How does a binder grip a site made of a largely polar strand and a lysine-rich loop? On this bacterial replication protein, the strand offers backbone hydrogen bonds, while the surrounding side chains mix charges with aromatic rings. The binder facing this problem is a 119-residue nanobody.

Target sequence: MSSYEYQSVMNNTKWQEIRNAMNDCSINTIWRIQNFKTKYISNWDGDWFYHFKGNYKSIEWLEIKIENLEEKDQLINILRTINVPGEAKGDVIKVYGYVQNSNSVNYL

Starting nanobody: ELQLVESGGGLVQAGGSLTVSCAASGFALINYFVGWSRQAPGKERELVAAILEDGSITYADTVKGRFTISRDNAKNTLYLQMNSLKPEDTAMYYCAKWVESGNIIREYWGQGTQVTVSG

Here is the predicted structure of the unmutated complex.
Amino acid sequence: MSSYEYQSVMNNTKWQEIRNAMNDCSINTIWRIQNFKTKYISNWDGDWFYHFKGNYKSIEWLEIKIENLEEKDQLINILRTINVPGEAKGDVIKVYGYVQNSNSVNYL
Amino acid sequence: ELQLVESGGGLVQAGGSLTVSCAASGFALINYFVGWSRQAPGKERELVAAILEDGSITYADTVKGRFTISRDNAKNTLYLQMNSLKPEDTAMYYCAKWVESGNIIREYWGQGTQVTVSG
């Protein structure tokens, strides 16, 4: 019987801090998540306050898409104050909920 | 001693049906998040269907309406009934169990059973 290990690298507090920060900032963003168990990827959503809440343990990753690239560095700085594991690629910032293997995790 | 043993794979024509089975030993299926994944040649292993700990069922979009997952608790056996099979369903099919411990999730799977859908 084969096996593989997945490690949670976020907690409810950090997810809630992202929700509050994105809801409170002036930067226009949309988000989507992948569910860890089902692998379903949600549609892009602009509502942080009403829709990005609850059951955070199910999030494999969160993608945040910025509408205005000139605001990318400001957005990254917000996320750095939360100390989230993730990476930025183009107009998308990915935040990891779970990682596979024992390798070190990249932080923004 | 903990085992997941898949069986029932084989060669089937497109449009046909096949049921694969997973006999579990060393633990009770009803207590765990369990399901079926598959891996086609050259592709990543993907979830096909699962029964979550609360008993709810989920399916990959590519198999919805064609596949049915079920569990026989008395026999400690998990099933996947596959109808309207397509060549794209050709893969090694794995019975899987997910176990949470603290901030770690460990996925276990058996040796698999091959399903081949011809033309």

Structures and effects on binding are all computed, not measured. Residues are numbered sequentially along each chain, not by an antibody scheme.

At the start, the nanobody's CDR3 and adjoining framework residue W109 pair backbone to backbone with the target strand from S2 to S8, while CDR1 and CDR2 meet the target loop at K37 and T38. Each variant mutates the best design so far and is compared with it.

Is N103T predicted to impair binding of this nanobody to the target?

Result: No, predicted binding stays about the same, and the starting design is kept. Binder N103 hydrogen-bonds to target S8 through its backbone. Threonine could do likewise, which may explain the tolerance, though the variant's pose is too uncertain to tell.

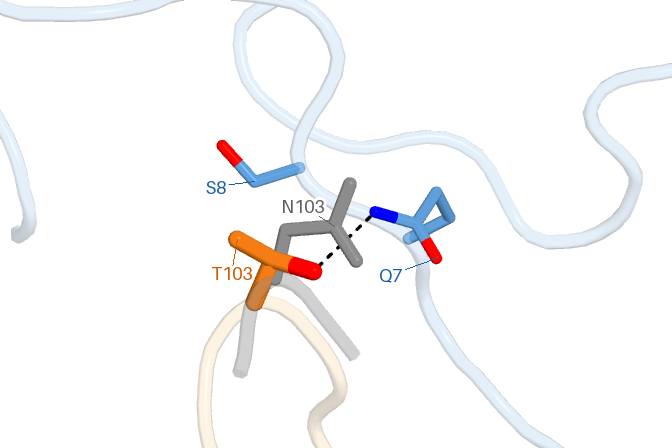
N103T near target Q7 and S8, with the old side chain gray, the new one orange and target residues blue. In every panel, a dashed line is a polar contact in that particular model; the text goes by what most predictions agree on, which may be fewer bonds.

Claim: the F33G variant and the best design so far are predicted to bind about equally. True or false?

Result: False; the variant is predicted to bind worse. F33 in CDR1 rests against target K37. The variant has no reliable pose, but glycine plausibly leaves the lysine's hydrocarbon stem without a partner.

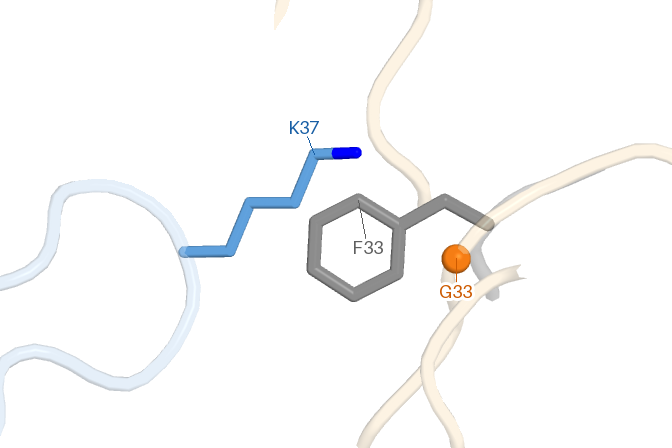
F33G beside target K37.

How does V34I+I105T fare in the prediction against the best design so far?

Result: It fares worse. V34 in CDR1 makes no steady target contact, whereas I105 in CDR3 bonds to the backbone of target Y6 and nestles against target F36 and Y98. A smaller, polar threonine may suit those rings poorly, but the new contacts are unresolved and either mutation could be responsible.

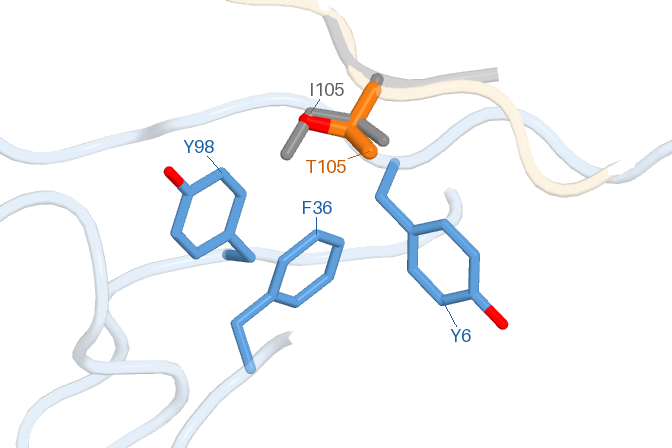
I105T with target Y6, F36 and Y98.

What is S101T+I105T likely to do to predicted binding?

Result: Likely diminish it. S101 in CDR3 has no stable contact to lose, and the variant cannot be placed with confidence. I105T has now lost in two pairings, which casts suspicion on it without isolating it.

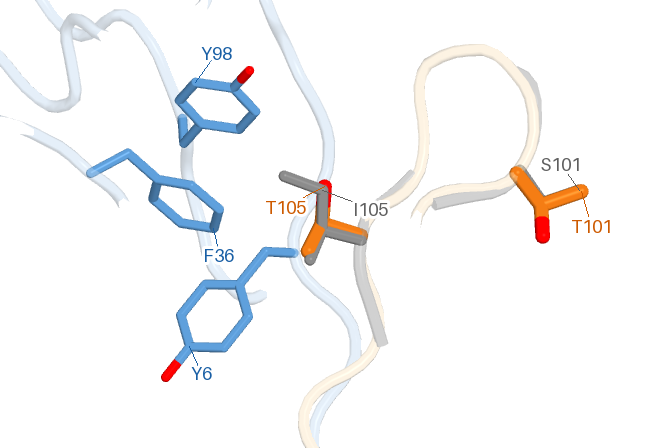
S101T+I105T with target Y6, F36 and Y98.

True or false: relative to the best design so far, I105A+Y108P is expected to favor binding.

Result: False; it is expected to disfavor binding, and no dependable pose emerges. Alanine removes most of the side chain that meets target F36 and Y98. Proline replaces a CDR3 ring lying against target M1 and S3, and may also distort the paired strand.

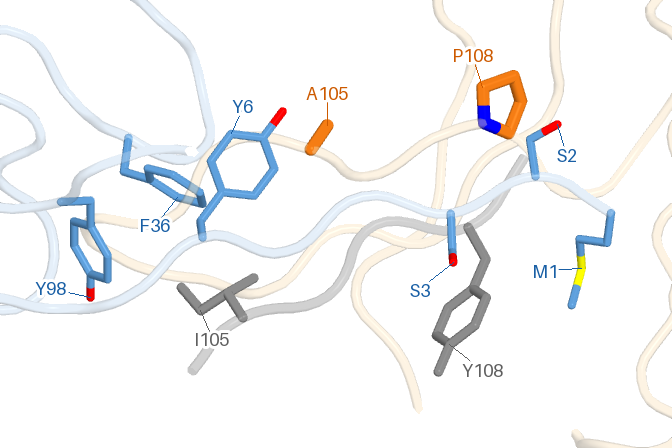
I105A+Y108P laid onto the earlier design's pose, with target M1, S3, Y6, F36 and Y98.

Does I105Q impair the modelled binding?

Result: Yes, modelled binding is impaired. Here binder position 105 changes alone. Although its new contacts are unknown, glutamine retains the backbone groups that pair with target Y6, so the likely cost is a polar amide beside target F36 and Y98. A need for hydrophobic bulk would also fit the threonine and alanine variants.

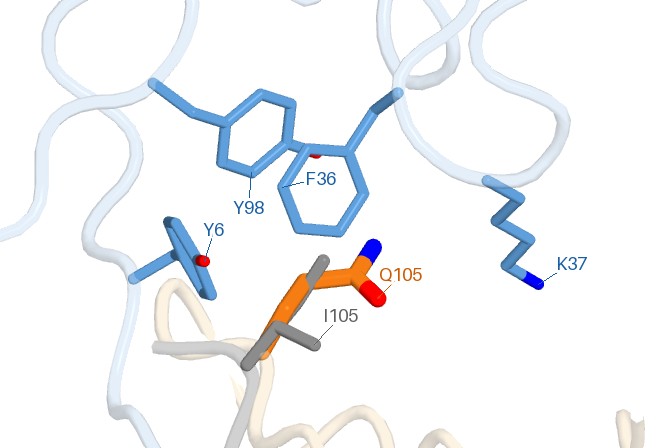
I105Q among target Y6, F36, K37 and Y98.

Claim: F33I+S101R leaves computed binding about where it is. True or false?

Result: False; computed binding is worse. Isoleucine replaces the flat ring against target K37 with a branched chain, and arginine adds positive charge to a binder facing several lysines. Either could hurt, and there is no trustworthy pose to help decide.

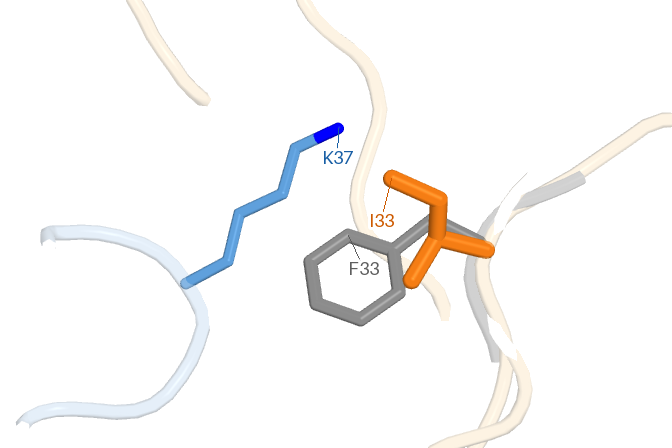
F33I overlaid on the earlier design's pose, beside target K37.

How is T58Q predicted to fare against the target?

Result: It fares worse than the best design so far. T58 in CDR2 touches target T38. The longer, more flexible glutamine may fit that contact poorly, though its placement is uncertain.

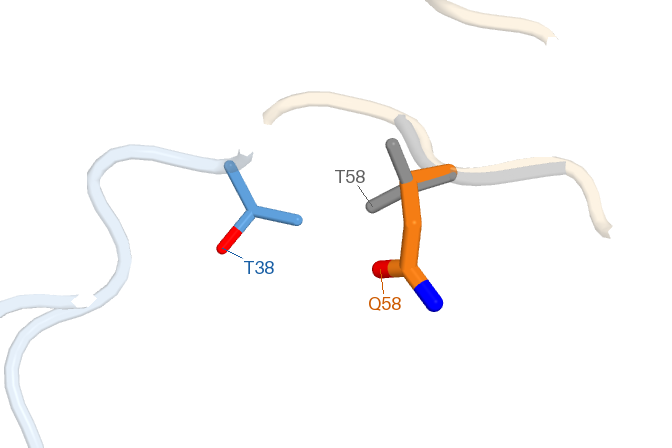
T58Q laid onto the earlier design's pose, next to target T38.

What is E107W expected to do to binding?

Result: It is expected to weaken it. E107 in CDR3 pairs with the backbone of target Y4, and both hydrogen-bonds to and leans on target Y6. The variant's geometry is unclear, but exchanging a carboxylate for a bulky indole probably sacrifices the bond to that tyrosine.

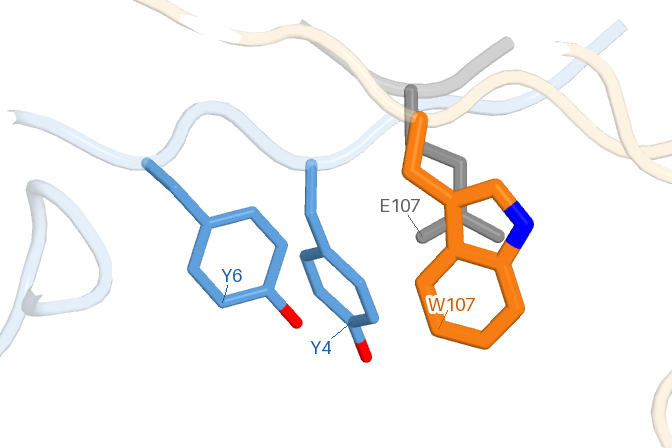
E107W with target Y4 and Y6.

True or false: I104T would improve predicted binding.

Result: False; predicted binding is about unchanged, and the mutation is not kept. I104 in CDR3 contacts target E5, while threonine reaches both E5 and Q7. Elsewhere, binder R106 gains a hydrogen bond to target S3, and binder E100 loses its salt bridge to target K57. These changes may offset each other.

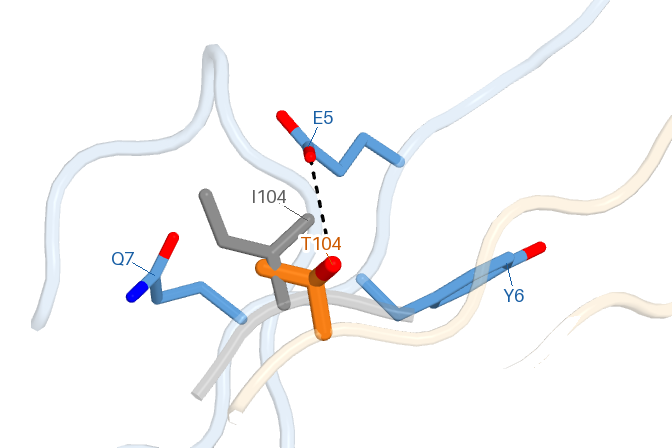
I104T alongside target E5, Y6 and Q7.

Does N103S+I104P impair computed binding?

Result: Yes, computed binding suffers, and the pose is unresolved. The original CDR3 residues meet target S8 and E5. Since each position tolerates threonine, proline's restricted backbone is a reasonable suspect, but serine is not tested alone.

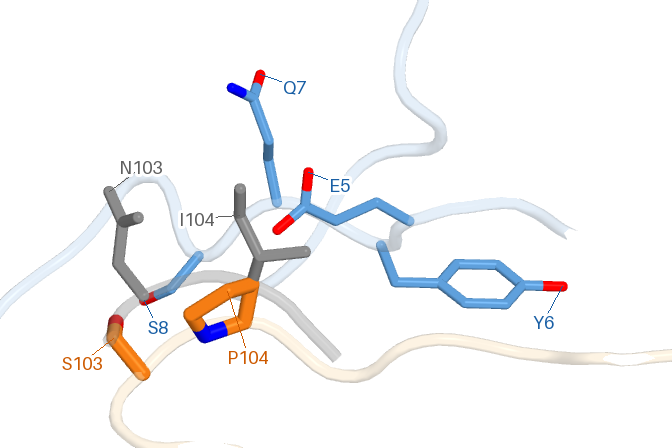
N103S+I104P along target E5, Y6, Q7 and S8.

Claim: F33W+S101T and the best design so far bind about equally in the prediction. True or false?

Result: False; the variant is predicted to bind far better and becomes the best design so far. Where binder F33 touches only target K37, W33 covers target F36 as well. Binder T101, like the serine before it, makes no steady contact. Binder L2 also gains packing against target M1, as does binder N103 against target S8. The larger ring is the likelier explanation, but the gain belongs to the pair, and both mutations carry forward.

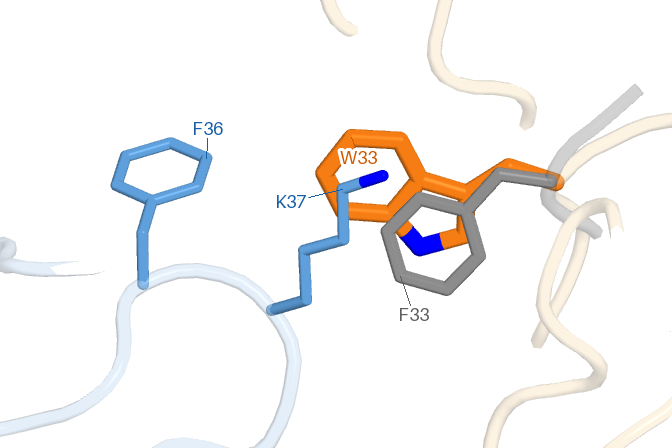
F33W with target F36 and K37.

How does E100D fare in the prediction, compared with the best design so far?

Result: About equally, so glutamate stays. In this background, E100 in CDR3 forms salt bridges with target K37 and K57. The shorter aspartate keeps only the K57 bridge, and binder N103 loses its packing against target S8. Neither lost contact seems essential.

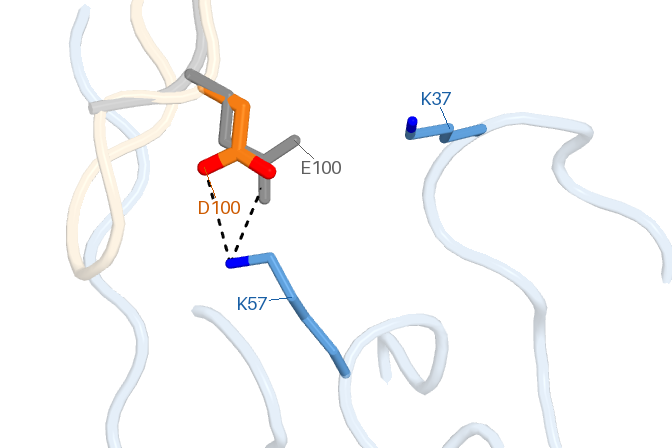
E100D with target K37 and K57.

What is W33L+T101S likely to do to modelled binding?

Result: Likely diminish it greatly, and no clear pose is found. Leucine lacks the broad ring that spans target F36 and K37, which fits the losses with glycine and isoleucine. Binder position 101 reverts at the same time, however, so its share remains unknown.

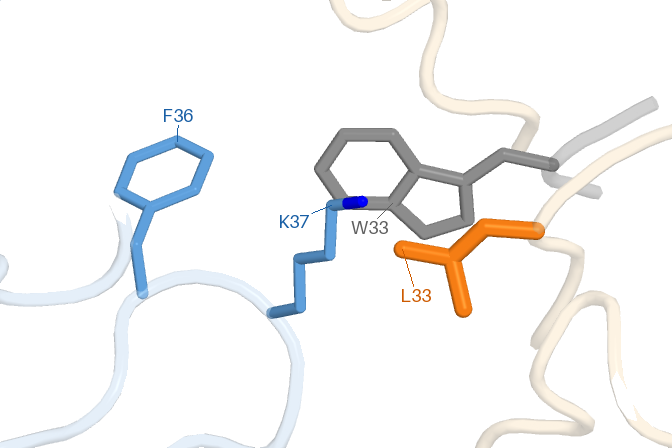
W33L beside target F36 and K37.

True or false: relative to the best design so far, Y108T is predicted to favor binding.

Result: True, and this variant becomes the best design so far. Binder Y108 lies against target M1 and S3. Threonine keeps only the M1 contact, while binder I104 gains one with target Q7. The contacts alone do not explain the gain. Threonine's preference for extended strands may help, which would also fit the loss in the variant with proline here.

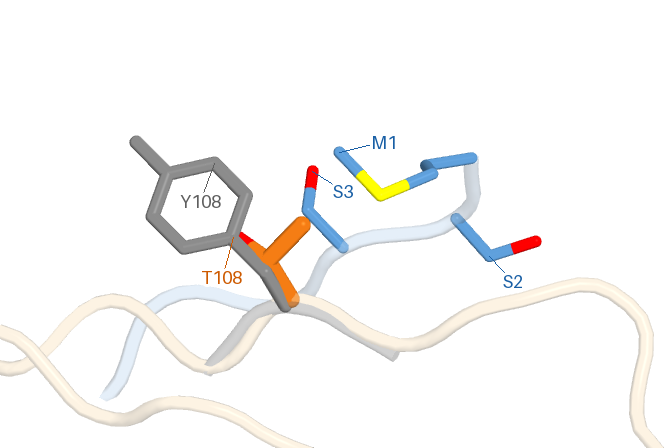
Y108T near target M1, S2 and S3.

Is T58Q+E107M predicted to impair binding?

Result: Yes, predicted binding is far worse. Glutamine again replaces the threonine that meets target T38, a change already unfavorable alone. Methionine removes the carboxylate that probably accepts a hydrogen bond from target Y6. The new pose is unreliable, and the two effects cannot be separated.

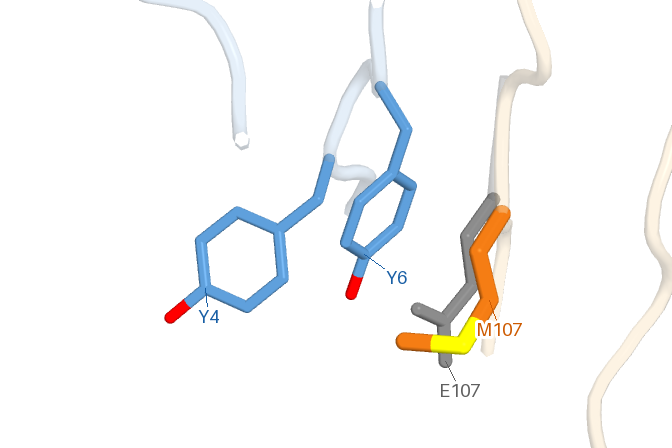
E107M with target Y4 and Y6.

Claim: N103L+I104Q matches the best design so far in expected binding. True or false?

Result: False; it is expected to bind far worse. Binder N103 bonds to and rests on target S8, and binder I104 lies against target E5 and Q7. The mutations swap the polar and hydrophobic character of these neighbors and may unsettle the strand pairing, but no firm pose shows the cause.

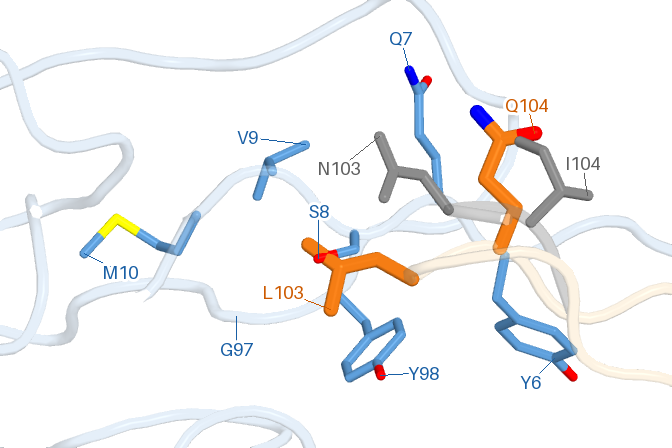
N103L+I104Q laid onto the earlier design's pose, near target Y6, Q7, S8 and Y98.

The best design overall carries F33W+S101T+Y108T. It is predicted to bind far better than the start, with moderate confidence in its modelled interface.

Final nanobody: ELQLVESGGGLVQAGGSLTVSCAASGFALINYWVGWSRQAPGKERELVAAILEDGSITYADTVKGRFTISRDNAKNTLYLQMNSLKPEDTAMYYCAKWVETGNIIRETWGQGTQVTVSG

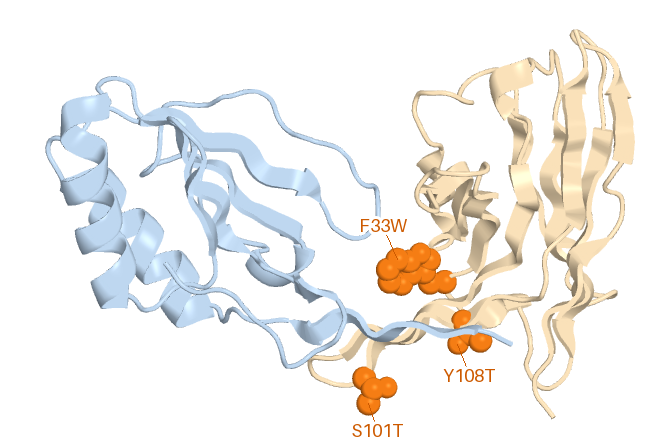
The final complex, with the target pale blue, the binder pale orange and the side chains of F33W+S101T+Y108T as orange spheres.

For this target, the predictions favor a binder that pairs with the strand from S2 to S8 through the backbones of its own residues 103, 105, 107 and 109. Along that stretch, they favor hydrophobic isoleucine at 105 against target F36 and Y98, glutamate at 107 for target Y6, and threonine over tyrosine at 108. At the target loop, they favor a broad aromatic at binder position 33, best as tryptophan accompanied by T101, and compact threonine at 58. Salt bridges join binder E53, E100 and R106 to target K37, K57 and E5, respectively; of these, only position 100 is varied, and either acid serves.

Threonine is tolerated at binder position 103 or 104. The predictions argue against small or polar residues at 105, nonaromatic residues at 33, glutamine at 58, hydrophobic replacements at 107, N103L+I104Q, and proline within the pairing strand, although several of these warnings rest on mutations tested only in pairs.